# Nanobody recognition of a DUF4340 domain-containing protein

The target is a DUF4340 domain-containing protein from Collinsella tanakaei.

Target sequence: MNSSSRPELVDAQTQEVVSSIDSATELAKLGDSIAGLDAASWKLVSSAPDDCVADRSLRFYTNPTETLLGSSSDQDTESLDITLYGDTDYITMYIPAMDLTLDFELPQQDIDTLGSLL

Starting nanobody, numbered sequentially along the chain: QVQLVESGGGVVQPGRSLRLSCAASGFTFALSSMGWYRQAPGKQRELVASIYSGGDVTNYADSVKGRFTISRDNSKNTMYLQMNSLKPEDTAVYYCAKVEFDGFIVYMYWGQGTQVTVSS

The two are predicted to dock like this:
């Protein structure tokens, strides 16, 4: 089911929305890119290096309006933030529902894939 | 089917301790980030503590830092909340929760809750 929410590209320094991923073609490319990621290969690190500068974030939203009718589902959907650091192999994943900030070093293929969405 | 079952709640006096357990089944526990929420009467559900799947990253609400400790035992598919120095303000129903990822879409699953009452 296609929801009304859409991912946003955000300037990590100003927090301004730069663009949204909202066409069917762009959403299909996003889905293919995400399916190609090998998250099991991501290496959790204690922090991104101090000299890394956050460049852009991919901000994913849950379906915000379909819960008005009350759902029998035992699932809730939540947002997710993925921040990239320029030409580095590091990302930060923030999971608001758990208030968890996780820093990863990604393999080149996966960092290139995420960078192509910017 | 995801199942999360809380236990260990009860009625205790201020200053005492309780240990909550969350027994999990129906998913790969070792790959899931999990947390404890609580809901006091008349209030919204709030995050108390969370723990990453590897157990090496944790987070706590300011109101419980230094008193509560979240942990997990992946061999037993169980998450714990050690609650020390309990205060009346900690009175709530405590819920086990997990996140699940479908790509970058995040889903939350909830247990049924266990009551903690801290009173003289």

All structures and effects on binding described here are computational judgments from a model's view of the interface, not measurements.

## CDR2 and the neighboring loops

The first trial changes V to T at position 57 in CDR2, where the valine rests against target L102. The change is predicted to be neutral, and the starting design remains the reference, the best design so far, on which each trial builds. Threonine keeps the contact, probably because it shares valine's branched shape.

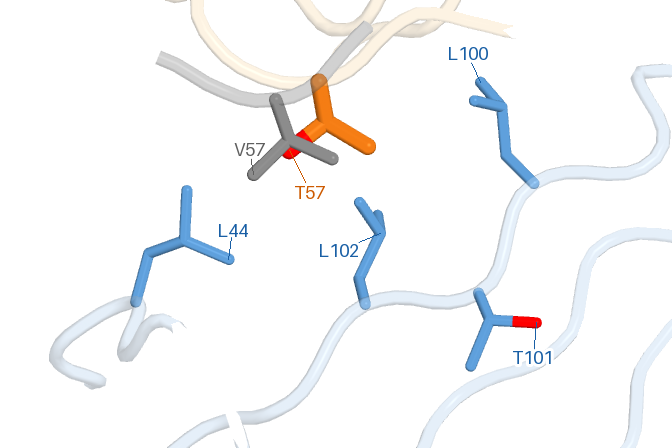
V to T at position 57 near target L44, L100, T101 and L102, with the old side chain gray, the new one orange and target residues blue. Dashes in these pictures mark polar contacts in a single prediction; the discussion ignores those that don't recur across predictions.

In CDR1, the change of L to I at position 31 replaces a leucine with no consistent target contact. Predicted affinity rises, and the variant becomes the reference. The isoleucine has no consistent partner in this model either, so contacts do not explain the gain.

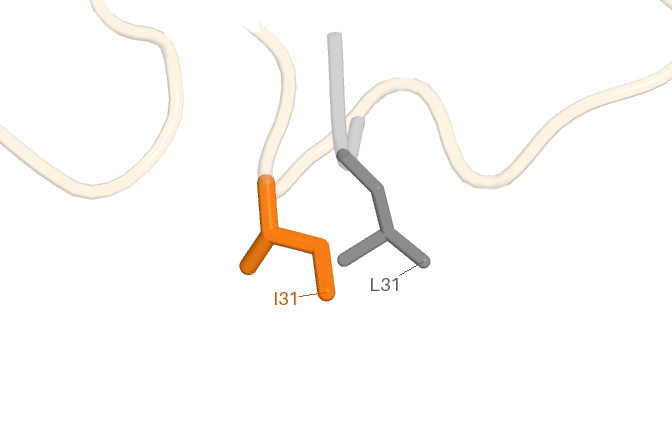
L to I at position 31, with no target residue near enough to draw.

The change of N to Y at position 59 removes a CDR2 asparagine that lies against target D99 and hydrogen-bonds to both its side chain and backbone. The variant scores far below the reference. It cannot be placed reliably on the target, which suggests that a bulky ring is no substitute for the amide's short-range hydrogen bonds.

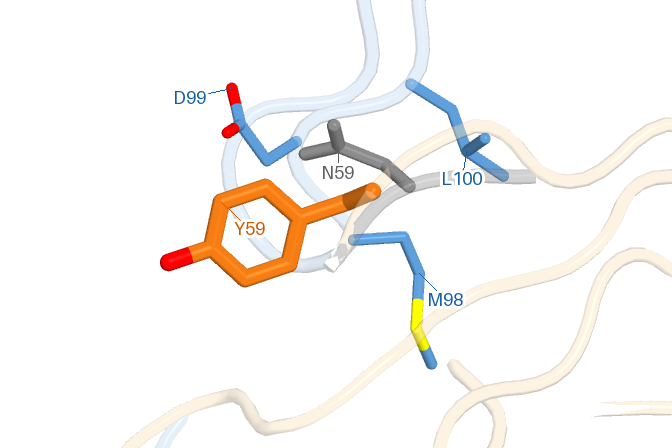
N to Y at position 59, overlaid on the reference pose beside target M98, D99 and L100.

In CDR3, binder F104 touches target I34 and F60 in the current reference. Changing F to K at position 104 is predicted to diminish binding sharply. No dependable binding mode emerges, plausibly because placing a charge among nonpolar side chains is costly.

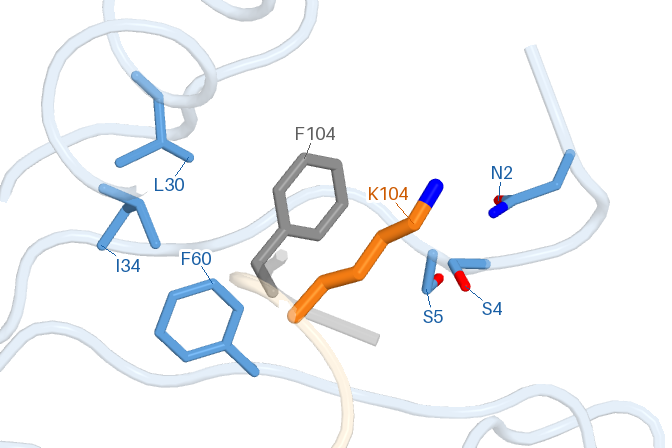
F to K at binder position 104, with target N2, S4, S5, L30, I34 and F60.

Back in CDR2, T to F at position 58 enlarges a residue that only grazes target L100. Predicted affinity falls steeply, and the model finds no convincing arrangement of the complex. So slight a contact explains little, though the ring may disturb the segment carrying binder V57 and N59.

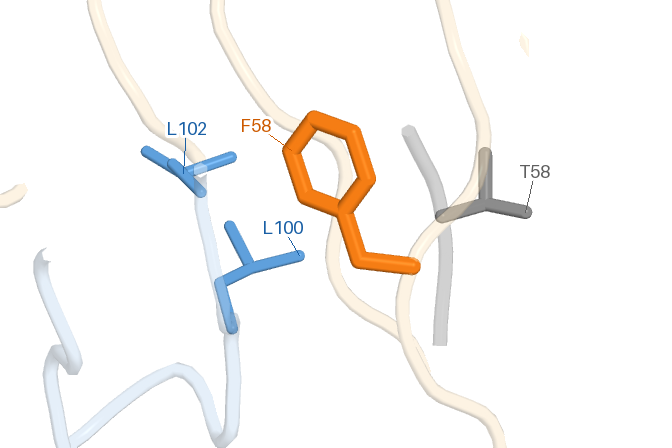
T to F at position 58, overlaid on the reference pose near target L100 and L102.

The change of Y to F at position 52 takes the hydroxyl from a CDR2 ring that sits against target L44, L102 and F104. This variant is predicted to bind more weakly. The ring keeps the same partners, but the nanobody shifts on the target, so the hydroxyl may help set its orientation.

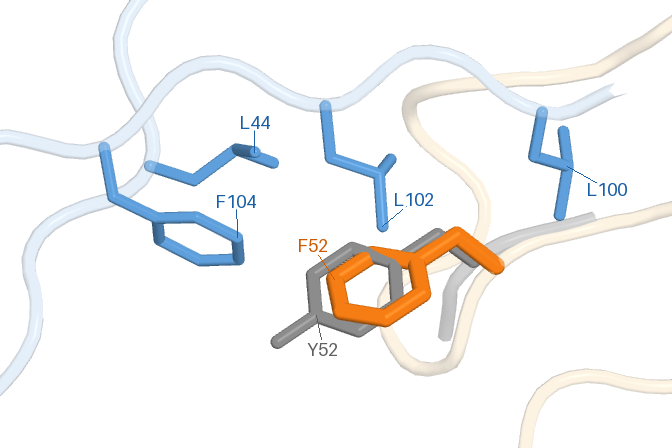
Y to F at position 52 among target L44, L100, L102 and F104.

## Around target I95 and L100

In CDR1, S to A at position 33 alters a serine in faint contact with target I95, M98, L100 and L102. The change is predicted to boost binding and is carried forward. Alanine still brushes target I95, M98 and L100, and these nonpolar neighbors probably suit a methyl group better than a hydroxyl.

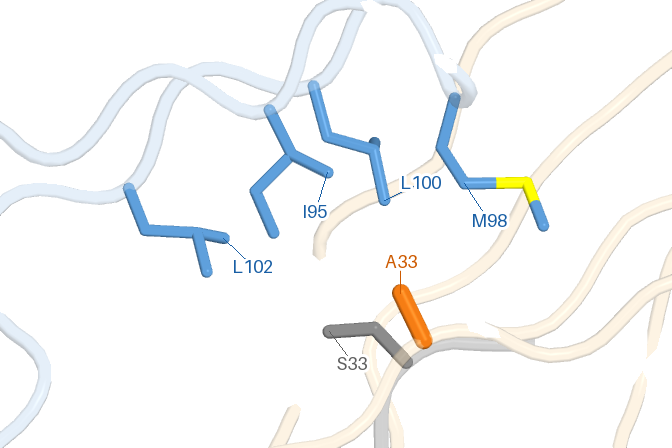
S to A at position 33, with target I95, M98, L100 and L102.

The change of F to I at position 101 replaces a CDR3 ring that leans on target L80 and I95. The variant scores above the reference and takes its place. Isoleucine keeps both partners, while binder I31 gains a contact with target F104. The smaller side chain may let CDR1 settle closer.

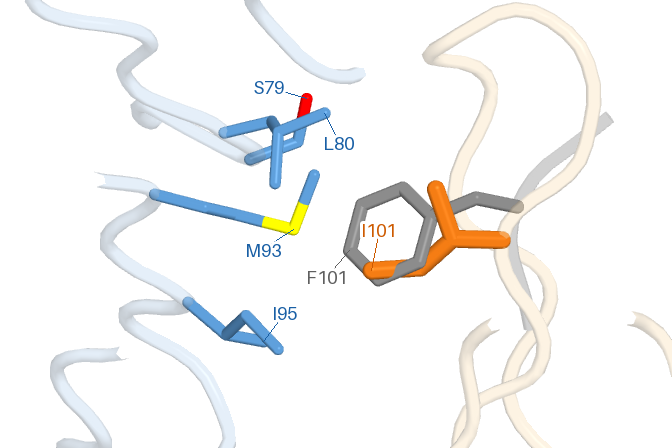
F to I at position 101, with target S79, L80, M93 and I95.

Binder I51 in CDR2 only just reaches target L100. Changing I to F at position 51 is predicted to be neutral, and the change is not kept. Binder A33 gains a contact with target M98, but the new ring stays marginal to the interface, which may be why it matters little.

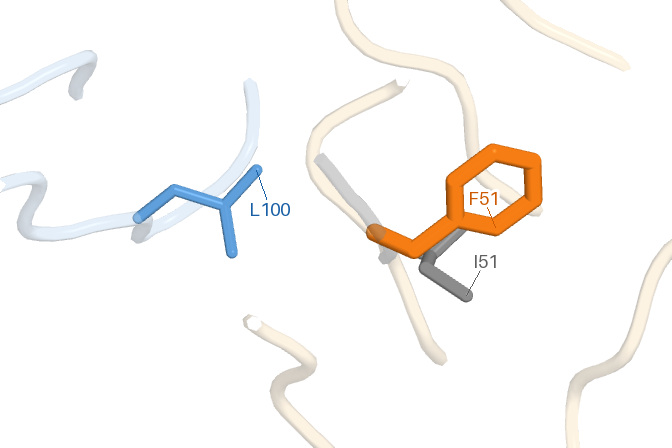
I to F at position 51 beside target L100.

## The target's M98 loop and L44

Binder S50 in CDR2 hydrogen-bonds to the backbone of target M98 and nestles against M98 and L100. Changing S to F at position 50 is predicted to be strongly deleterious. The complex has no reliable geometry, probably because phenylalanine both forfeits the hydrogen bond and crowds the site.

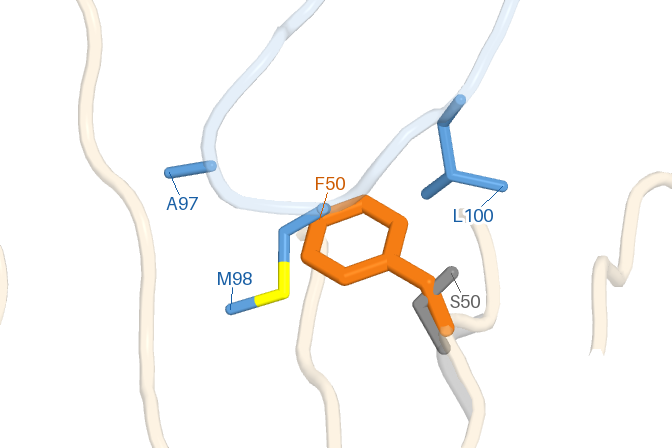
S to F at position 50, overlaid on the reference pose with target A97, M98 and L100.

The change of S to Y at position 50 replaces the same hydrogen-bonding serine with a ring bearing its own hydroxyl. It scores far below the reference. In a shifted complex, tyrosine touches only target L100. Binder Y37 and M108 gain contacts with target M98, and binder I101 with target M93, but binder A30 loses target A39 and A40, and binder I31 loses A39. The hydroxyl apparently sits too far out to stand in for serine's.

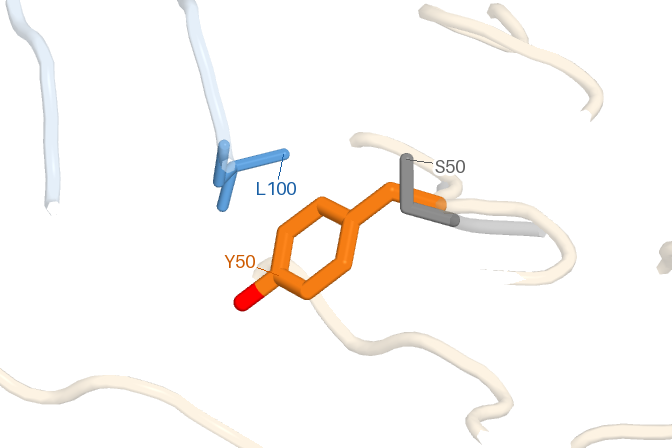
S to Y at position 50 near target L100, with the reference binder overlaid on the new pose.

In CDR3, V to Y at position 99 enlarges a valine that contacts target M98. The variant is predicted to bind much more weakly. Tyrosine reaches target A97 as well as M98, binder A33 meets M98, and the backbone of binder F104 hydrogen-bonds to target S79. However, the nanobody shifts, again parting binder A30 from target A39 and A40, and binder I31 from A39. Bulk here seems to lever CDR1 away at a cost the new contacts cannot repay.

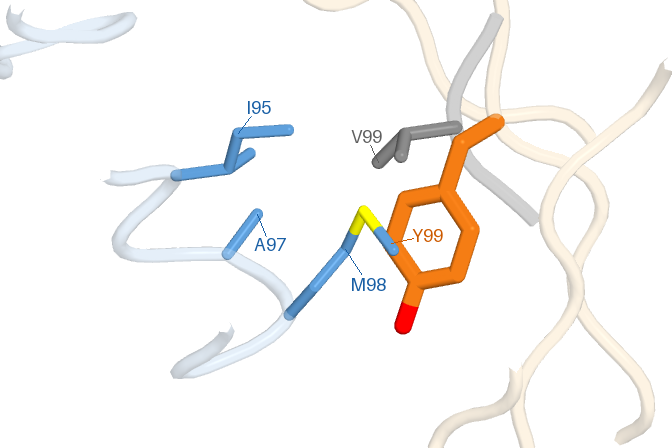
V to Y at position 99, with target I95, A97 and M98.

The change of G to E at position 55 adds a charged side chain where CDR2 skims target L44. Predicted affinity holds about level, and the reference stands. Glutamate makes fuller contact with L44 while binder Y52 loses target F104, so the two effects may cancel.

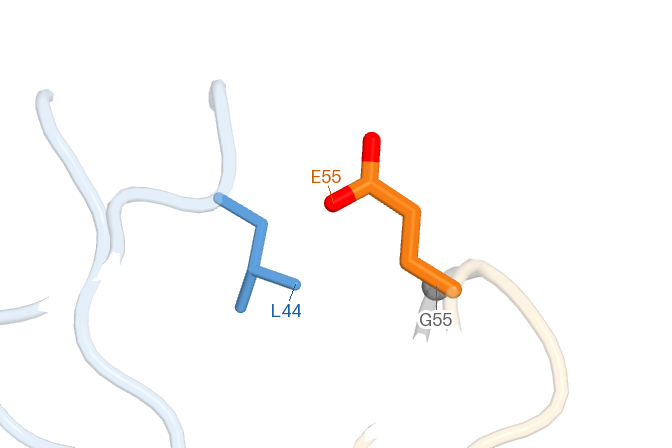
G to E at position 55 beside target L44.

In CDR1, M to T at position 34 shortens a residue that has only glancing contact with target M98. The variant scores about level with the reference and is set aside. Threonine is just as peripheral, suggesting that this side chain contributes little directly.

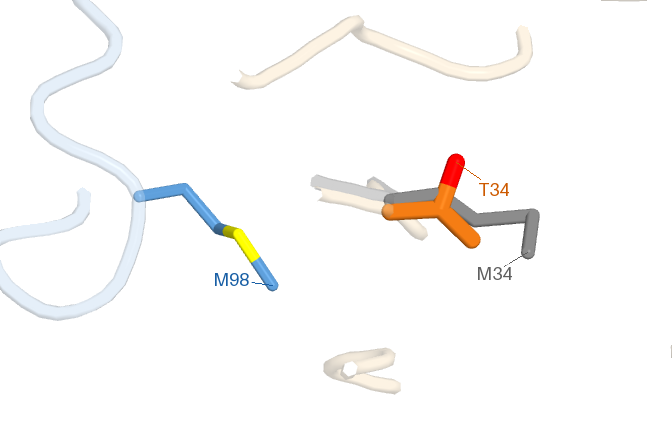
M to T at position 34 near target M98.

The change of S to L at position 50 puts an aliphatic side chain in place of the serine bonded to the target M98 backbone. Predicted affinity falls sharply, and the binder's placement becomes uncertain. Together with the two aromatic variants, this points to a need for small size, a short-reach hydrogen bond, or both.

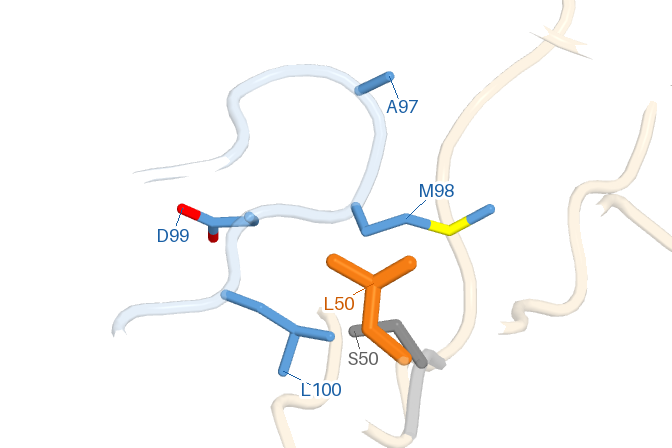
S to L at position 50, overlaid on the reference pose with target A97, M98, D99 and L100.

At the end of CDR1, G to L at position 35 replaces a glycine that lightly touches target M98. The change is predicted to diminish binding severely. No well-defined complex results, perhaps because leucine fills space that the target's methionine needs.

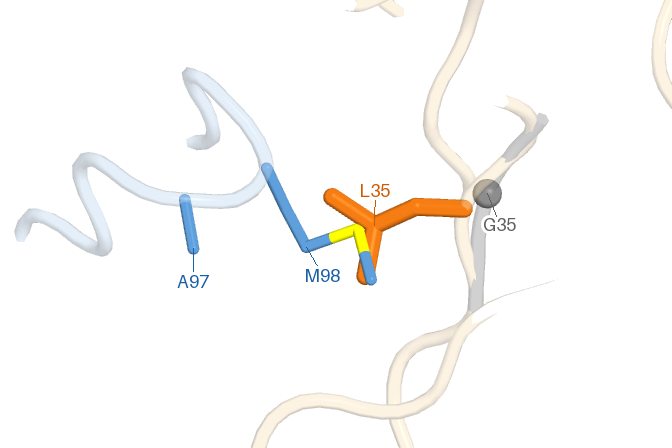
G to L at position 35, overlaid on the reference pose beside target A97 and M98.

## The pocket around binder F104

In the current reference, binder F104 in CDR3 lies among target I34, L37, W42, F60, L80, I82 and L114. Changing F to L at position 104 is predicted to be neutral, so phenylalanine stays. Leucine loses target W42 and L114 but keeps the rest. Set beside the lysine result, this suggests that nonpolar character matters more here than aromaticity.

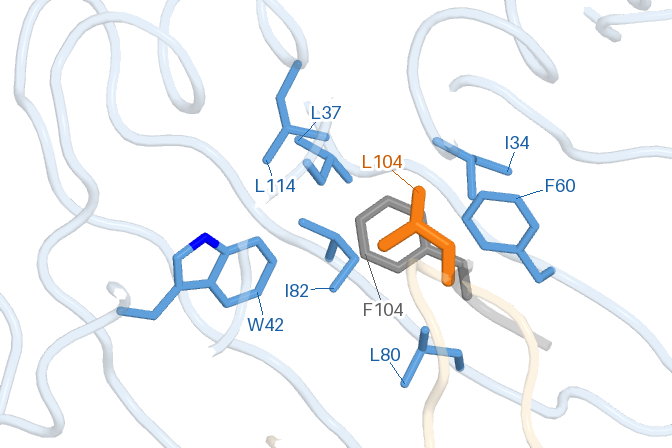
F to L at binder position 104 among target I34, L37, W42, F60, L80, I82 and L114.

## The interface as a whole

The best design of the series combines L to I at position 31, S to A at position 33 and F to I at position 101. It is predicted to bind far more tightly than the start, and its interface is modelled with confidence.

Final sequence: QVQLVESGGGVVQPGRSLRLSCAASGFTFAISAMGWYRQAPGKQRELVASIYSGGDVTNYADSVKGRFTISRDNSKNTMYLQMNSLKPEDTAVYYCAKVEIDGFIVYMYWGQGTQVTVSS

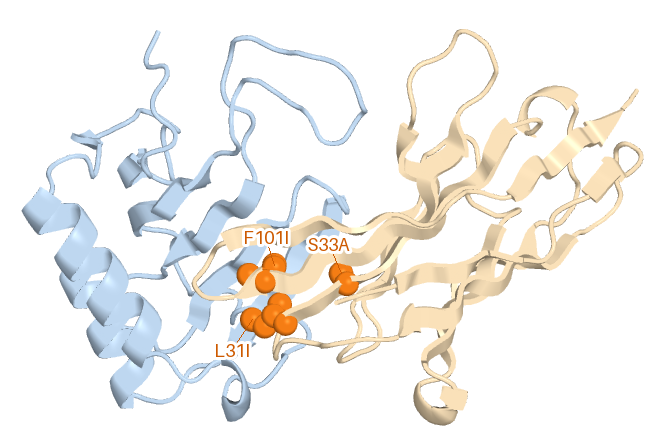
The whole final complex, with the target pale blue, the binder pale orange and side chains that differ from the start as orange spheres.

The predictions favor a largely nonpolar binding surface. In CDR3, that means phenylalanine or leucine at position 104, and isoleucine over phenylalanine at 101, against target L80 and I95. In CDR1 they favor alanine at 33 and isoleucine at 31, which in the final model touches target A39, W42, M93 and F104. In CDR2, tyrosine is preferred to phenylalanine at 52.

They also favor a close, hydrogen-bonded fit around target A97 to D99: binder Y37 and S50 bond to the backbones of target A97 and M98, respectively, and binder N59 to target D99. Binder positions 34, 51, 55 and 57 each tolerate the one alternative tried. What the predictions advise against is lysine at binder position 104 and bulky replacements for binder G35, S50, T58, N59 or V99.